Tuning a nanobody against a Paenibacillus MAGE domain protein

The surface this nanobody covers is mostly helical, with a few strand residues alongside, and it mixes charged side chains with hydrophobic ones. It belongs to a MAGE domain-containing protein from Paenibacillus. Every structure and binding outcome here is computed rather than measured.

The target, which may be one domain of the protein: MEQEPTSEPSARLAGAAAGESAFRVPGTLGLQDQALIKEFILLPILLTVLERNRIKIESSTMKLKAAYLEMLDKVMKTVHTDLTAVRRQLRRRGVQVYLETKDEEGIRHLYVYQGYSDRVFLRWVFVEAELRIRFAAYFGYEIH

The starting nanobody, 112 residues long: EVQLVESGGGLVQAGGSLRLSCVASGITFSSSIMAWYRQPPGNERDWVATIGSARKLYADSVKGRFTVSRDNAKNTLYLQMNSLEPEDTATYYCWDTRNEIWGQGTLVTVSS

Predicted starting complex, target first:
């Protein structure tokens, strides 16, 4: 099964409880799968943020603008590479993940493994915190 | 419904050129951040190029040979591929970063 060009229909799931249990793992998913699903969700969002920040920097009057843009471009290449690896690992493990919705509260994905399905909902405040951690890692500094 | 449809693939001799197209529907294309990926036979899907409103970013393996572009009036993303090498043989996909949607792919075969 592929990281497909997809708008695959989501499985019918009980959506009402998703907020507080945004990341539930059926008994068949281990910690590695949970981590991969989190990366699968977060890295495309990080790419969007970096792309949009690049536009803002380019339109600014910032000194050494070219250097900042080069740094962003290098980091974005690395994020693309990591996302490709995450997609490959999920495929090898038989885990399929689909974007279902996003709204003002957050972003929801459906995941499917061996006949099990469930969803993960990440509130935007959580996403922002997780992106800050990854941003620091990609740019090579520590958060206190 | 968001849809992406690639076209323009085919068989070409090494050193040749092809232009791929990706027609998008169901998105606000002018503000989209679009990318091209490729999947060589028996291998994983690899990133090729990304285009925002006008700024372009390329994988090192294609820089100088490939050019990504867009025509917002036609909701179409392009990939101009020049100086093609057998290693460029792959199925090429367009991808919408925001909606996480792929096209169906178009096959490019470069013969030596």
């Amino acid at each position: 099964m592929e990281q497909e060009p997809t708008s695959e229909p989501s499985a019918r799931l009980a959506g009402a409880a998703a907020g507080e249990s945004a990341f539930r793992v059926p008994g068949t998913l281990g910690l590695q799968d949970q981590a991969l699903i989190k990366e699968f969700i977060l890295l495309p969002i990080l790419l969007t943020v970096l792309e949009r920040n690049r536009i803002k920097i380019e339109s600014s009057t910032m000194k050494l603008k070219a250097a900042y843009l080069e740094m962003l471009d290098k980091v974005m290449k690395t994020v693309h590479t990591d996302l490709t690896a995450v997609r490959r690992q999920l495929r090898r493990r038989g885990v399929q993940v689909y974007l279902e919705t996003k709204d003002e509260e957050g972003i929801r994905h459906l995941y499917v493994y061996q006949g099990y399905s469930d969803r993960v909902f990440l509130r935007w405040v959580f996403v922002e915190a997780e992106l800050r951690i990854r941003f620091a890692a990609y740019f090579g500094y520590e958060i206190h | 419904e968001v849809q992406l449809v690639e076209s323009g693939g085919g068989l070409v001799q090494a050193g040749g050129s092809l232009r791929l197209s990706c027609v998008a529907s169901g998105i606000t294309f002018s503000s989209s951040i679009m990318a091209w990926y490729r999947q060589p036979p028996g291998n994983e899907r690899d990133w090729v190029a990304t285009i925002g409103s006008a700024r372009k970013l390329y994988a090192d393996s294609v820089k100088g040979r490939f050019t990504v572009s867009r025509d917002n009036a036609k909701n179409t993303l392009y990939l101009q591929m020049n100086s093609l090498e057998p290693e460029d043989t792959a199925t090429y996909y367009c991808w919408d970063t925001r909606n996480e949607i792929w096209g169906q792919g178009t096959l490019v075969t470069v013969s030596s």

Numbering runs sequentially along each chain, with no antibody scheme. A script chooses the swaps and applies them to the running best, which at first is the starting nanobody.

Problem: Binder Thr50 and Ser53 sit in CDR2, the second binding loop. Their contacts are unknown, because the starting nanobody has no reliable placement on the target. Would ordering T50N+S53G give me a better binder than I have now?

Solution: No, the prediction is a worse binder. This design cannot be placed reliably either, so no contacts explain the loss.

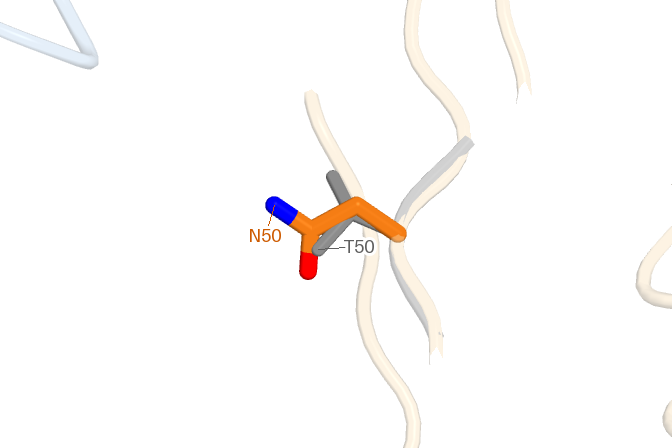
T50N, with the old binder laid onto the new pose, the old side chain gray and the new one orange; target residues, blue in other close-ups, are too distant to draw. Here and below, any dashes link polar atoms that lie close in one sampled model; only those that persist from model to model count as bonds in the text.

Problem: Binder Ile33 lies in CDR1, and Arg55 and Leu57 in CDR2, all without known partners. Is there any binding penalty from I33P+R55S+L57F?

Solution: Yes, a penalty is predicted, and the pose stays uncertain. Proline can strain a backbone, but nothing here singles it out.

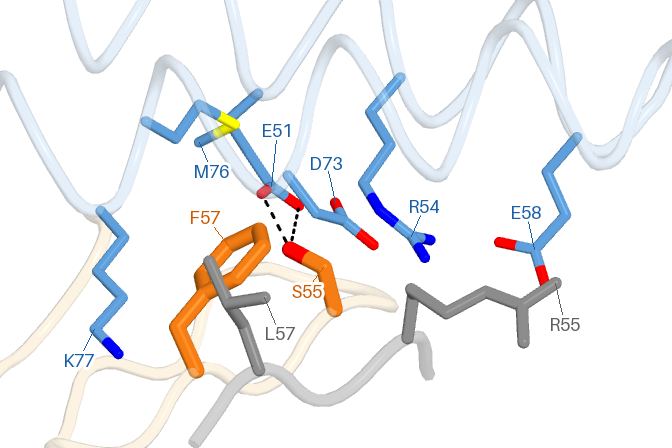
R55S+L57F, with target residues including Glu51, Arg54, Asp73 and Met76.

Problem: Binder Ile33 and, in CDR3, Glu100 have no dependable contacts to go on. Does I33Y+E100I disrupt association with the target?

Solution: Yes, modelled association is disrupted. The new side chains bring no settled pose, leaving the cause open.

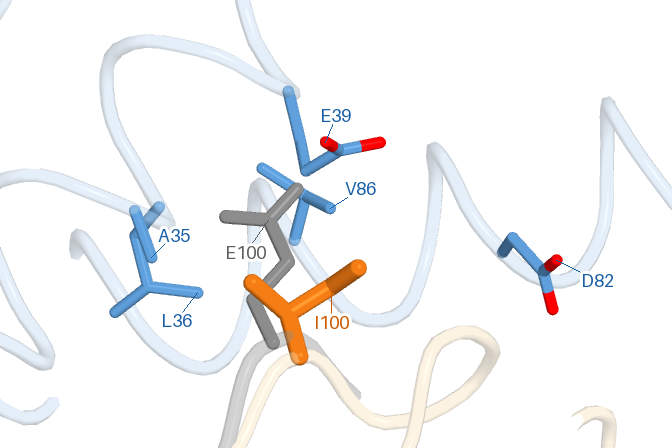
E100I, with the old binder laid onto the new pose, near target Leu36, Glu39, Asp82 and Val86.

Problem: Binder Ala54 and Arg55 in CDR2, and Trp95 in CDR3, likewise lack known partners. Would ordering A54S+R55Y+W95N give me a better binder?

Solution: Yes, a better binder is predicted, and it becomes the running best. There is now a pose to read. Binder Ser54 makes a backbone hydrogen bond with target Arg54, Tyr55 rests against target Glu51, Arg54 and Met76, and Asn95 hydrogen-bonds to target Arg87. Anchoring both loops may help, though no single swap can take the credit.

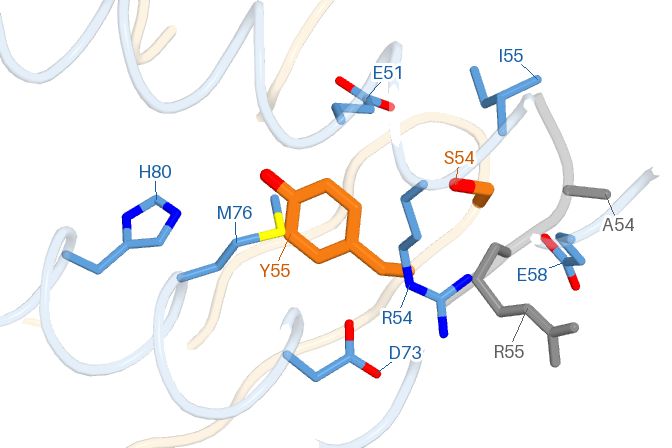
A54S+R55Y, with target residues including Glu51, Arg54, Ile55 and Met76.

Problem: Binder Tyr55 leans on target Glu51, Arg54 and Met76, while Asn99 in CDR3 only grazes target Arg87 and Leu99. Any binding penalty from Y55S+N99E?

Solution: None; it's a large predicted bonus, and both swaps carry forward. Binder Ser55 hydrogen-bonds to target Glu51 through backbone and side chain, and Ser54 gains a bond to target Arg54, although some polar contacts elsewhere go. Binder Glu99 hardly reaches the target. A small hydroxyl plausibly suits the target's carboxylate, but serine here was not enough in the earlier I33P+R55S+L57F design.

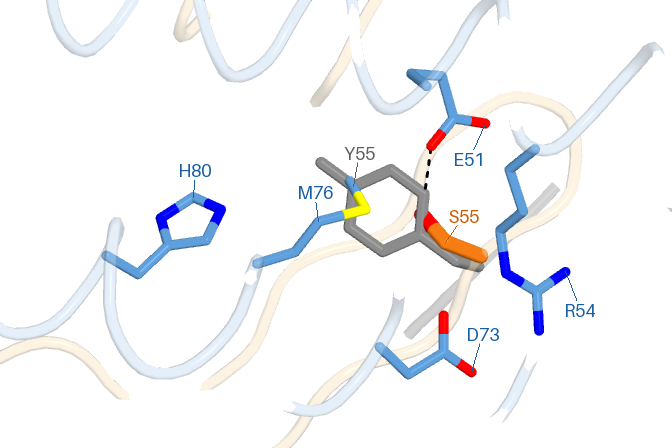
Y55S, with target Glu51, Arg54, Asp73, Met76 and His80.

Problem: Binder Ile33 touches target Leu47 and Glu51, Thr50 hydrogen-bonds to target His80, and Ser54 bonds to target Glu51 and Arg54. Does I33Y+T50I+S54T disrupt association?

Solution: Yes, predicted association suffers badly. Binder Tyr33 reaches target Met76 and His80, but Ile50 cannot hydrogen-bond to that histidine, and Thr54 bonds only through its backbone. Binder Ser55 also loses its backbone bond to target Glu51. These losses probably outweigh the new contacts elsewhere.

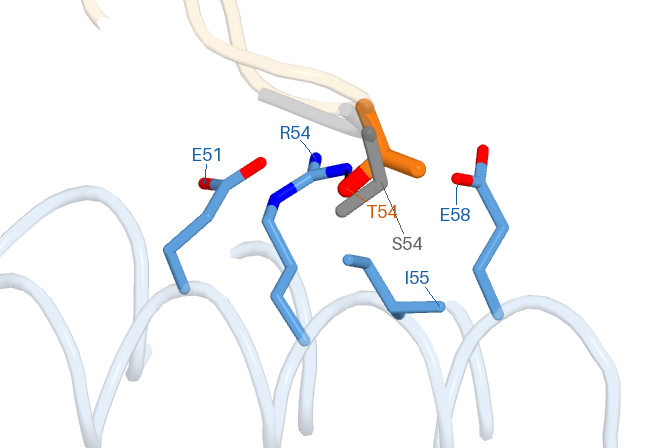
S54T, with target Glu51, Arg54, Ile55 and Glu58.

Problem: Binder Ile33 lies against target Leu47 and Glu51, Ser53 meets target Glu51 and Ile55, and Lys56 in CDR2 has no lasting partner. Would ordering I33T+S53V+K56T improve my binder?

Solution: No, it is predicted to be far worse. Binder Val53 preserves the serine's contacts, but Thr33 falls out of steady contact and Thr56 adds none. Binder Ser54 and Ser55 also lose hydrogen bonding. Poorer packing and a loosened CDR2 are likely causes.

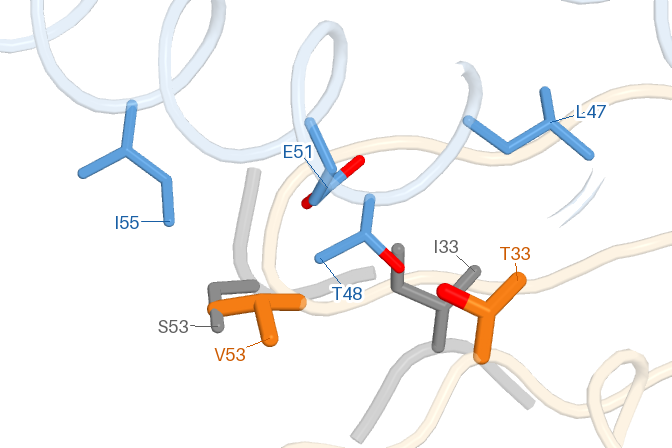
I33T+S53V, with target Leu47, Thr48, Glu51 and Ile55.

Problem: Binder Ile33 covers target Leu47 and Glu51, Ser54 bonds to target Glu51 and Arg54, and Thr97 in CDR3 skims target Pro44, Leu47 and His80. Any binding penalty from I33V+S54Q+T97I?

Solution: Yes, a large computed penalty. Binder Ile97 picks up target Leu47 as Val33 lets it go, but Gln54 merely rests on target Ile55, with the serine's hydrogen bonds gone. Glutamine is polar too, yet perhaps too long for this spot.

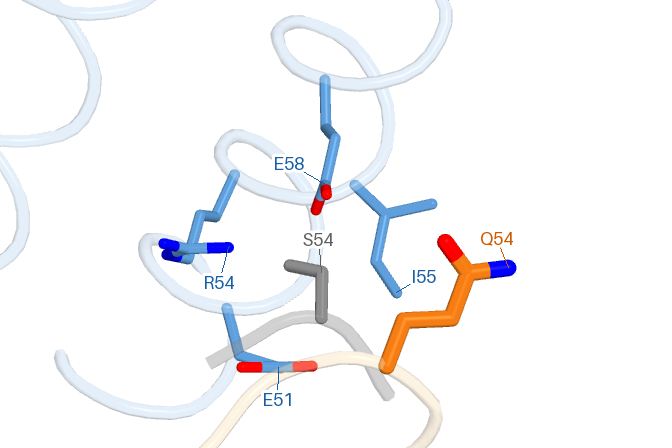
S54Q, with target Glu51, Arg54, Ile55 and Glu58.

Problem: Binder Thr50 hydrogen-bonds to target His80, and Ser54 to target Glu51 and Arg54. Does T50Q+S54K disrupt association?

Solution: Yes, modelled association is severely disrupted, and the nanobody no longer has a dependable pose. With no contacts to inspect, one guess is that longer side chains crowd the interface, with lysine also bringing positive charge near target Arg54.

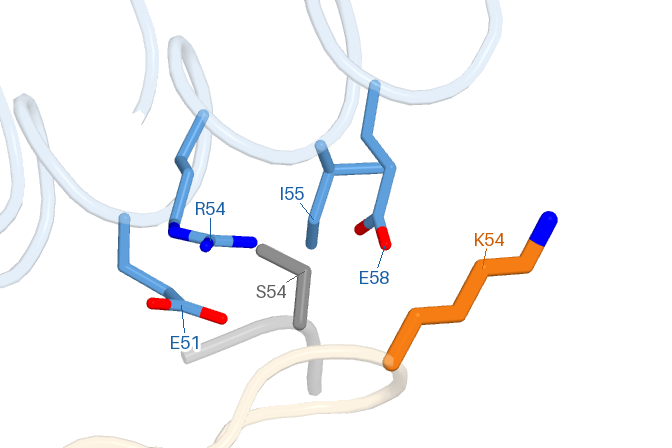
S54K, with target Glu51, Arg54, Ile55 and Glu58.

Problem: Binder Ile33 contacts target Leu47 and Glu51, Thr50 holds target His80, and Gly52 in CDR2 just brushes target Glu51. Would ordering I33L+T50W+G52W give me a better binder?

Solution: No, a far worse one is expected. Its placement becomes uncertain, so the reason is conjecture: tryptophans may not fit where threonine and glycine sat.

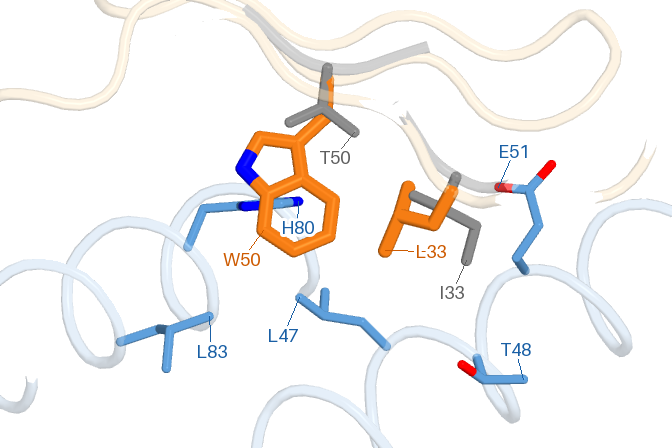
I33L+T50W, laid onto the earlier design's pose, with target Leu47, Thr48, Glu51, His80 and Leu83.

Problem: Binder Thr97 makes only glancing contact with target Pro44, Leu47 and His80, as Glu99 does with target Leu99. Any binding penalty from T97Q+E99N?

Solution: None; it's a predicted bonus, and this is the new running best. Binder Gln97 settles against target Leu47, while the restored Asn99 stays marginal. Glutamine's longer reach is a plausible reason, though the swaps are not tested apart.

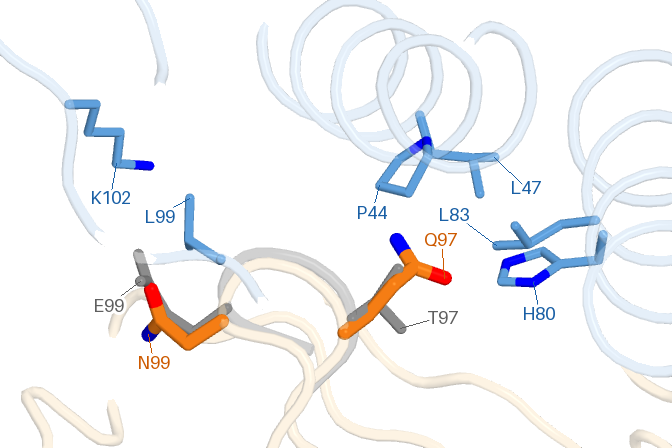
T97Q+E99N, with target residues including Pro44, Leu47, His80 and Leu99.

Problem: Binder Ile33 now rests on target Thr48 and Glu51, while Ser53 has a backbone bond with target Glu51 and touches target Ile55. Does I33Y+S53V disrupt association?

Solution: Yes, association is predicted to weaken. Binder Tyr33 spreads across target Leu47, Glu51, Met76 and His80, hydrogen-bonding to the histidine, and Val53 keeps the serine's contacts. However, binder Gln97 comes off target Leu47, and Arg98 off target Thr48. In this setting, the ring may gain its contacts at CDR3's expense.

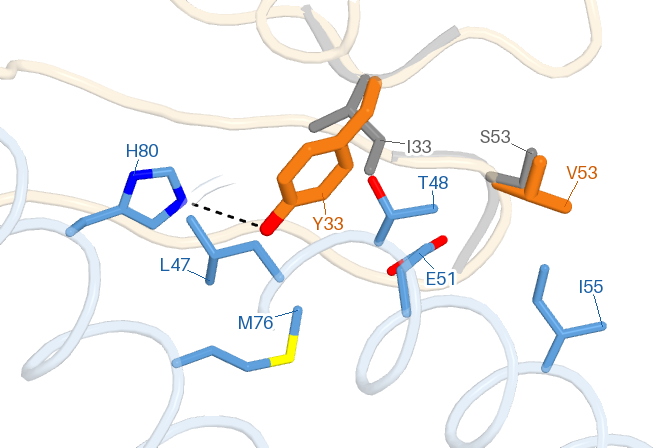
I33Y+S53V, with target Leu47, Thr48, Glu51, Ile55, Met76 and His80.

Problem: Binder Ile33 touches target Thr48 and Glu51, while in CDR3 Gln97 leans on target Leu47 and Arg98 on target Thr48. Would ordering I33Y+Q97N+R98D give me a better binder?

Solution: No, the prediction is a much worse binder. Binder Tyr33 hydrogen-bonds to target Glu51 and the Leu47 backbone, Asn97 shifts to target Leu83, and Asp98 makes only faint contacts. Binder Ser54 loses its side-chain bond and packing with target Arg54. The rearrangement of CDR2 and CDR3 probably costs more than the new bonds return.

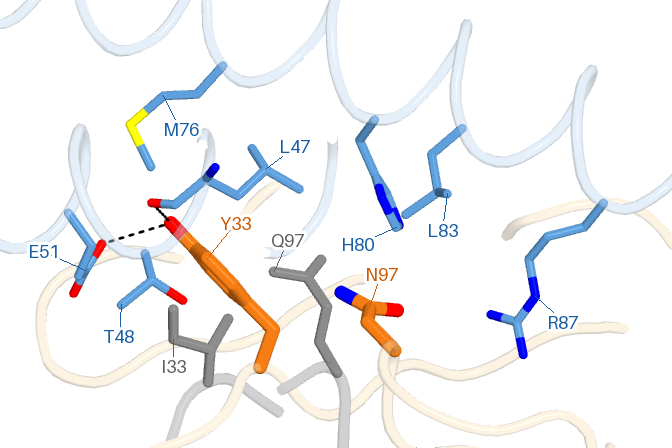
I33Y+Q97N, with target residues including Leu47, Glu51, Met76 and Leu83.

Problem: Binder Thr50 bonds to target His80, Tyr58 in CDR2 grazes target Lys77, and Arg98 lies against target Thr48. Any binding penalty from T50D+Y58V+R98N?

Solution: Yes, a heavy one is computed. Binder Asp50 still bonds to target His80, Val58 still grazes target Lys77, and Asn98 hydrogen-bonds to target Thr48. The contacts do not explain the drop, though burying aspartate's charge could be costly.

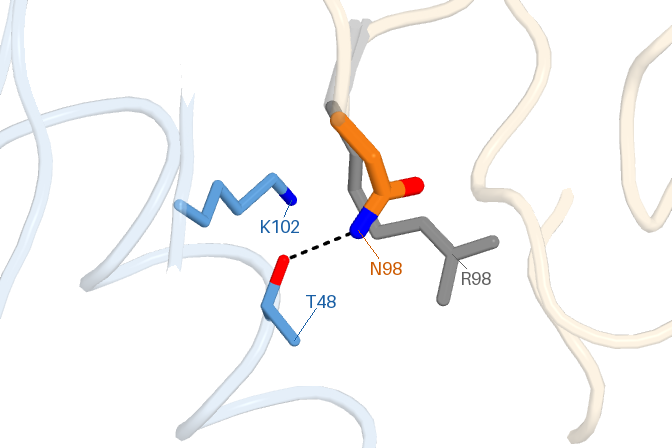
R98N, with target Thr48 and Lys102.

Problem: Binder Ser53 meets target Glu51 and Ile55, Asn95 now scarcely reaches target Arg87, and Glu100 touches target Phe40 and forms a salt bridge with target Arg87. Does S53T+N95T+E100L disrupt association?

Solution: Yes, predicted association is sharply reduced. Binder Leu100 keeps target Phe40 but cannot form the salt bridge, Thr95 has no stable partner, and Thr53 loses target Ile55. Binder Arg98 also ends up near the like charge of target Lys102. A weaker hold on target Arg87 may be part of the cost.

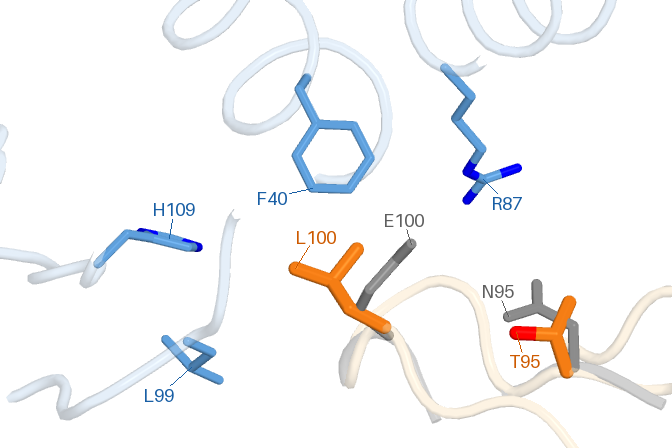
N95T+E100L, with target Phe40, Arg87, Leu99 and His109.

Problem: Binder Ser55 hydrogen-bonds to target Glu51 and touches target Arg54, while Leu57 sits against target Asp73 and Met76. Would ordering S55D+L57Q give me a better binder?

Solution: No, a far worse binder is predicted, with no trustworthy pose. Aspartate might repel target Glu51, and glutamine might suit target Met76 less well than leucine does, but neither idea is tested separately.

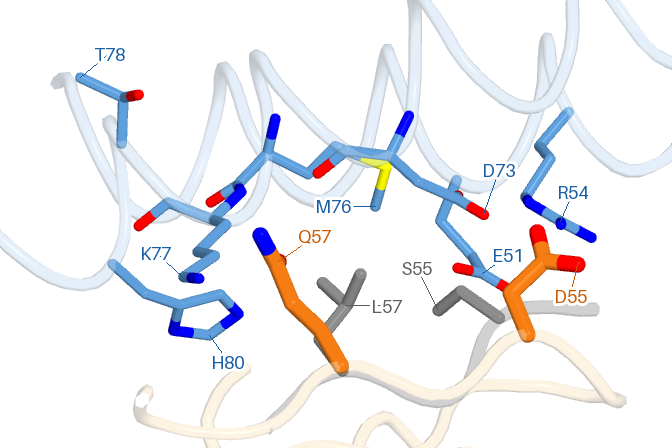
S55D+L57Q, laid onto the earlier design's pose, with target residues including Glu51, Arg54, Asp73 and Met76.

Problem: Binder Ile33 contacts target Thr48 and Glu51, Ser53 meets target Glu51 and Ile55, and Asn95 only brushes target Arg87. Any binding penalty from I33Y+S53V+N95W?

Solution: None; it's a predicted bonus, and the swaps are kept. Binder Tyr33 covers target Leu47, Thr48, Glu51, Met76 and His80, bonding to the histidine, and Val53 retains the serine's contacts. Binder Trp95 lies against target Pro44 and Arg87. Since I33Y+S53V lost against this same running best, N95W makes the difference here. Its broad ring may brace CDR3 so that the tyrosine can pay off. Context matters, since the starting nanobody also has Trp95 and improves in a design that removes it.

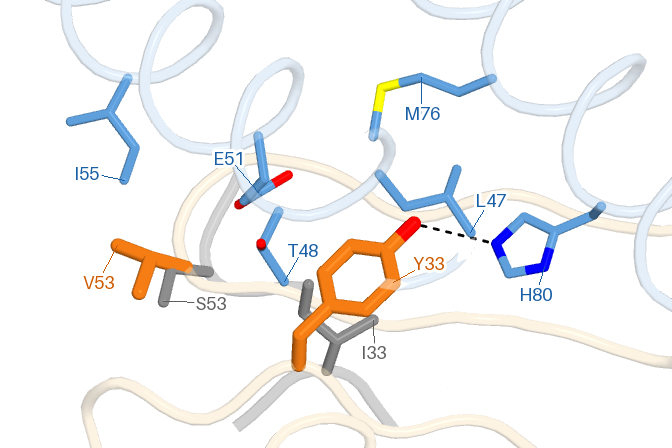
I33Y+S53V, with target Leu47, Thr48, Glu51, Ile55, Met76 and His80.

That design is the overall best, with a confidently modelled interface and far better predicted binding than the start. Its net swaps are I33Y+S53V+A54S+R55S+T97Q, as binder Trp95 and Asn99 have both returned.

The final sequence: EVQLVESGGGLVQAGGSLRLSCVASGITFSSSYMAWYRQPPGNERDWVATIGVSSKLYADSVKGRFTVSRDNAKNTLYLQMNSLEPEDTATYYCWDQRNEIWGQGTLVTVSS

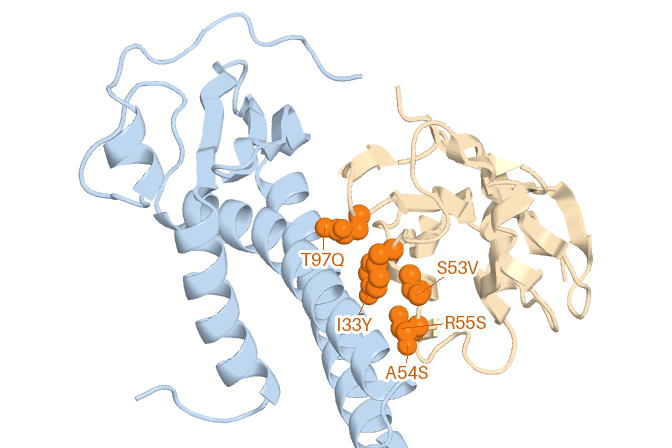
The final complex, with the target pale blue, the binder pale orange and the side chains that differ from the start as orange spheres.

So what does this target want? The predictions favor small hydroxyl side chains in CDR2: binder Ser54 and Ser55 facing target Glu51, Arg54 and Glu58, and binder Thr50 facing target His80. Nearby, they favor modest hydrophobic residues, with binder Val53 on target Ile55 and binder Leu57 on target Met76, though valine's own benefit is never isolated.

They also favor binder Tyr33 across the helical surface, but only in the design that pairs it with Trp95 and the CDR2 serines. In CDR3, Gln97 has the reach for target Pro44 and Thr48, and Glu100 ends up bonding to target His109. The framework contributes too: binder Glu44, Asp46 and Asp60 form salt bridges with target Arg92, Arg88 and Lys77 respectively, while binder Tyr37 and Trp102 meet target Arg87 and binder Trp47 covers target His80.

The things to avoid are inferred from swaps made in groups. The predictions disfavor replacing binder Thr50, enlarging Ser54 or Gly52, putting an acid opposite target Glu51, shrinking binder residue 33, and trading away binder Arg98 or Glu100. They favor adding packing only where the CDR2 hydrogen bonds survive it.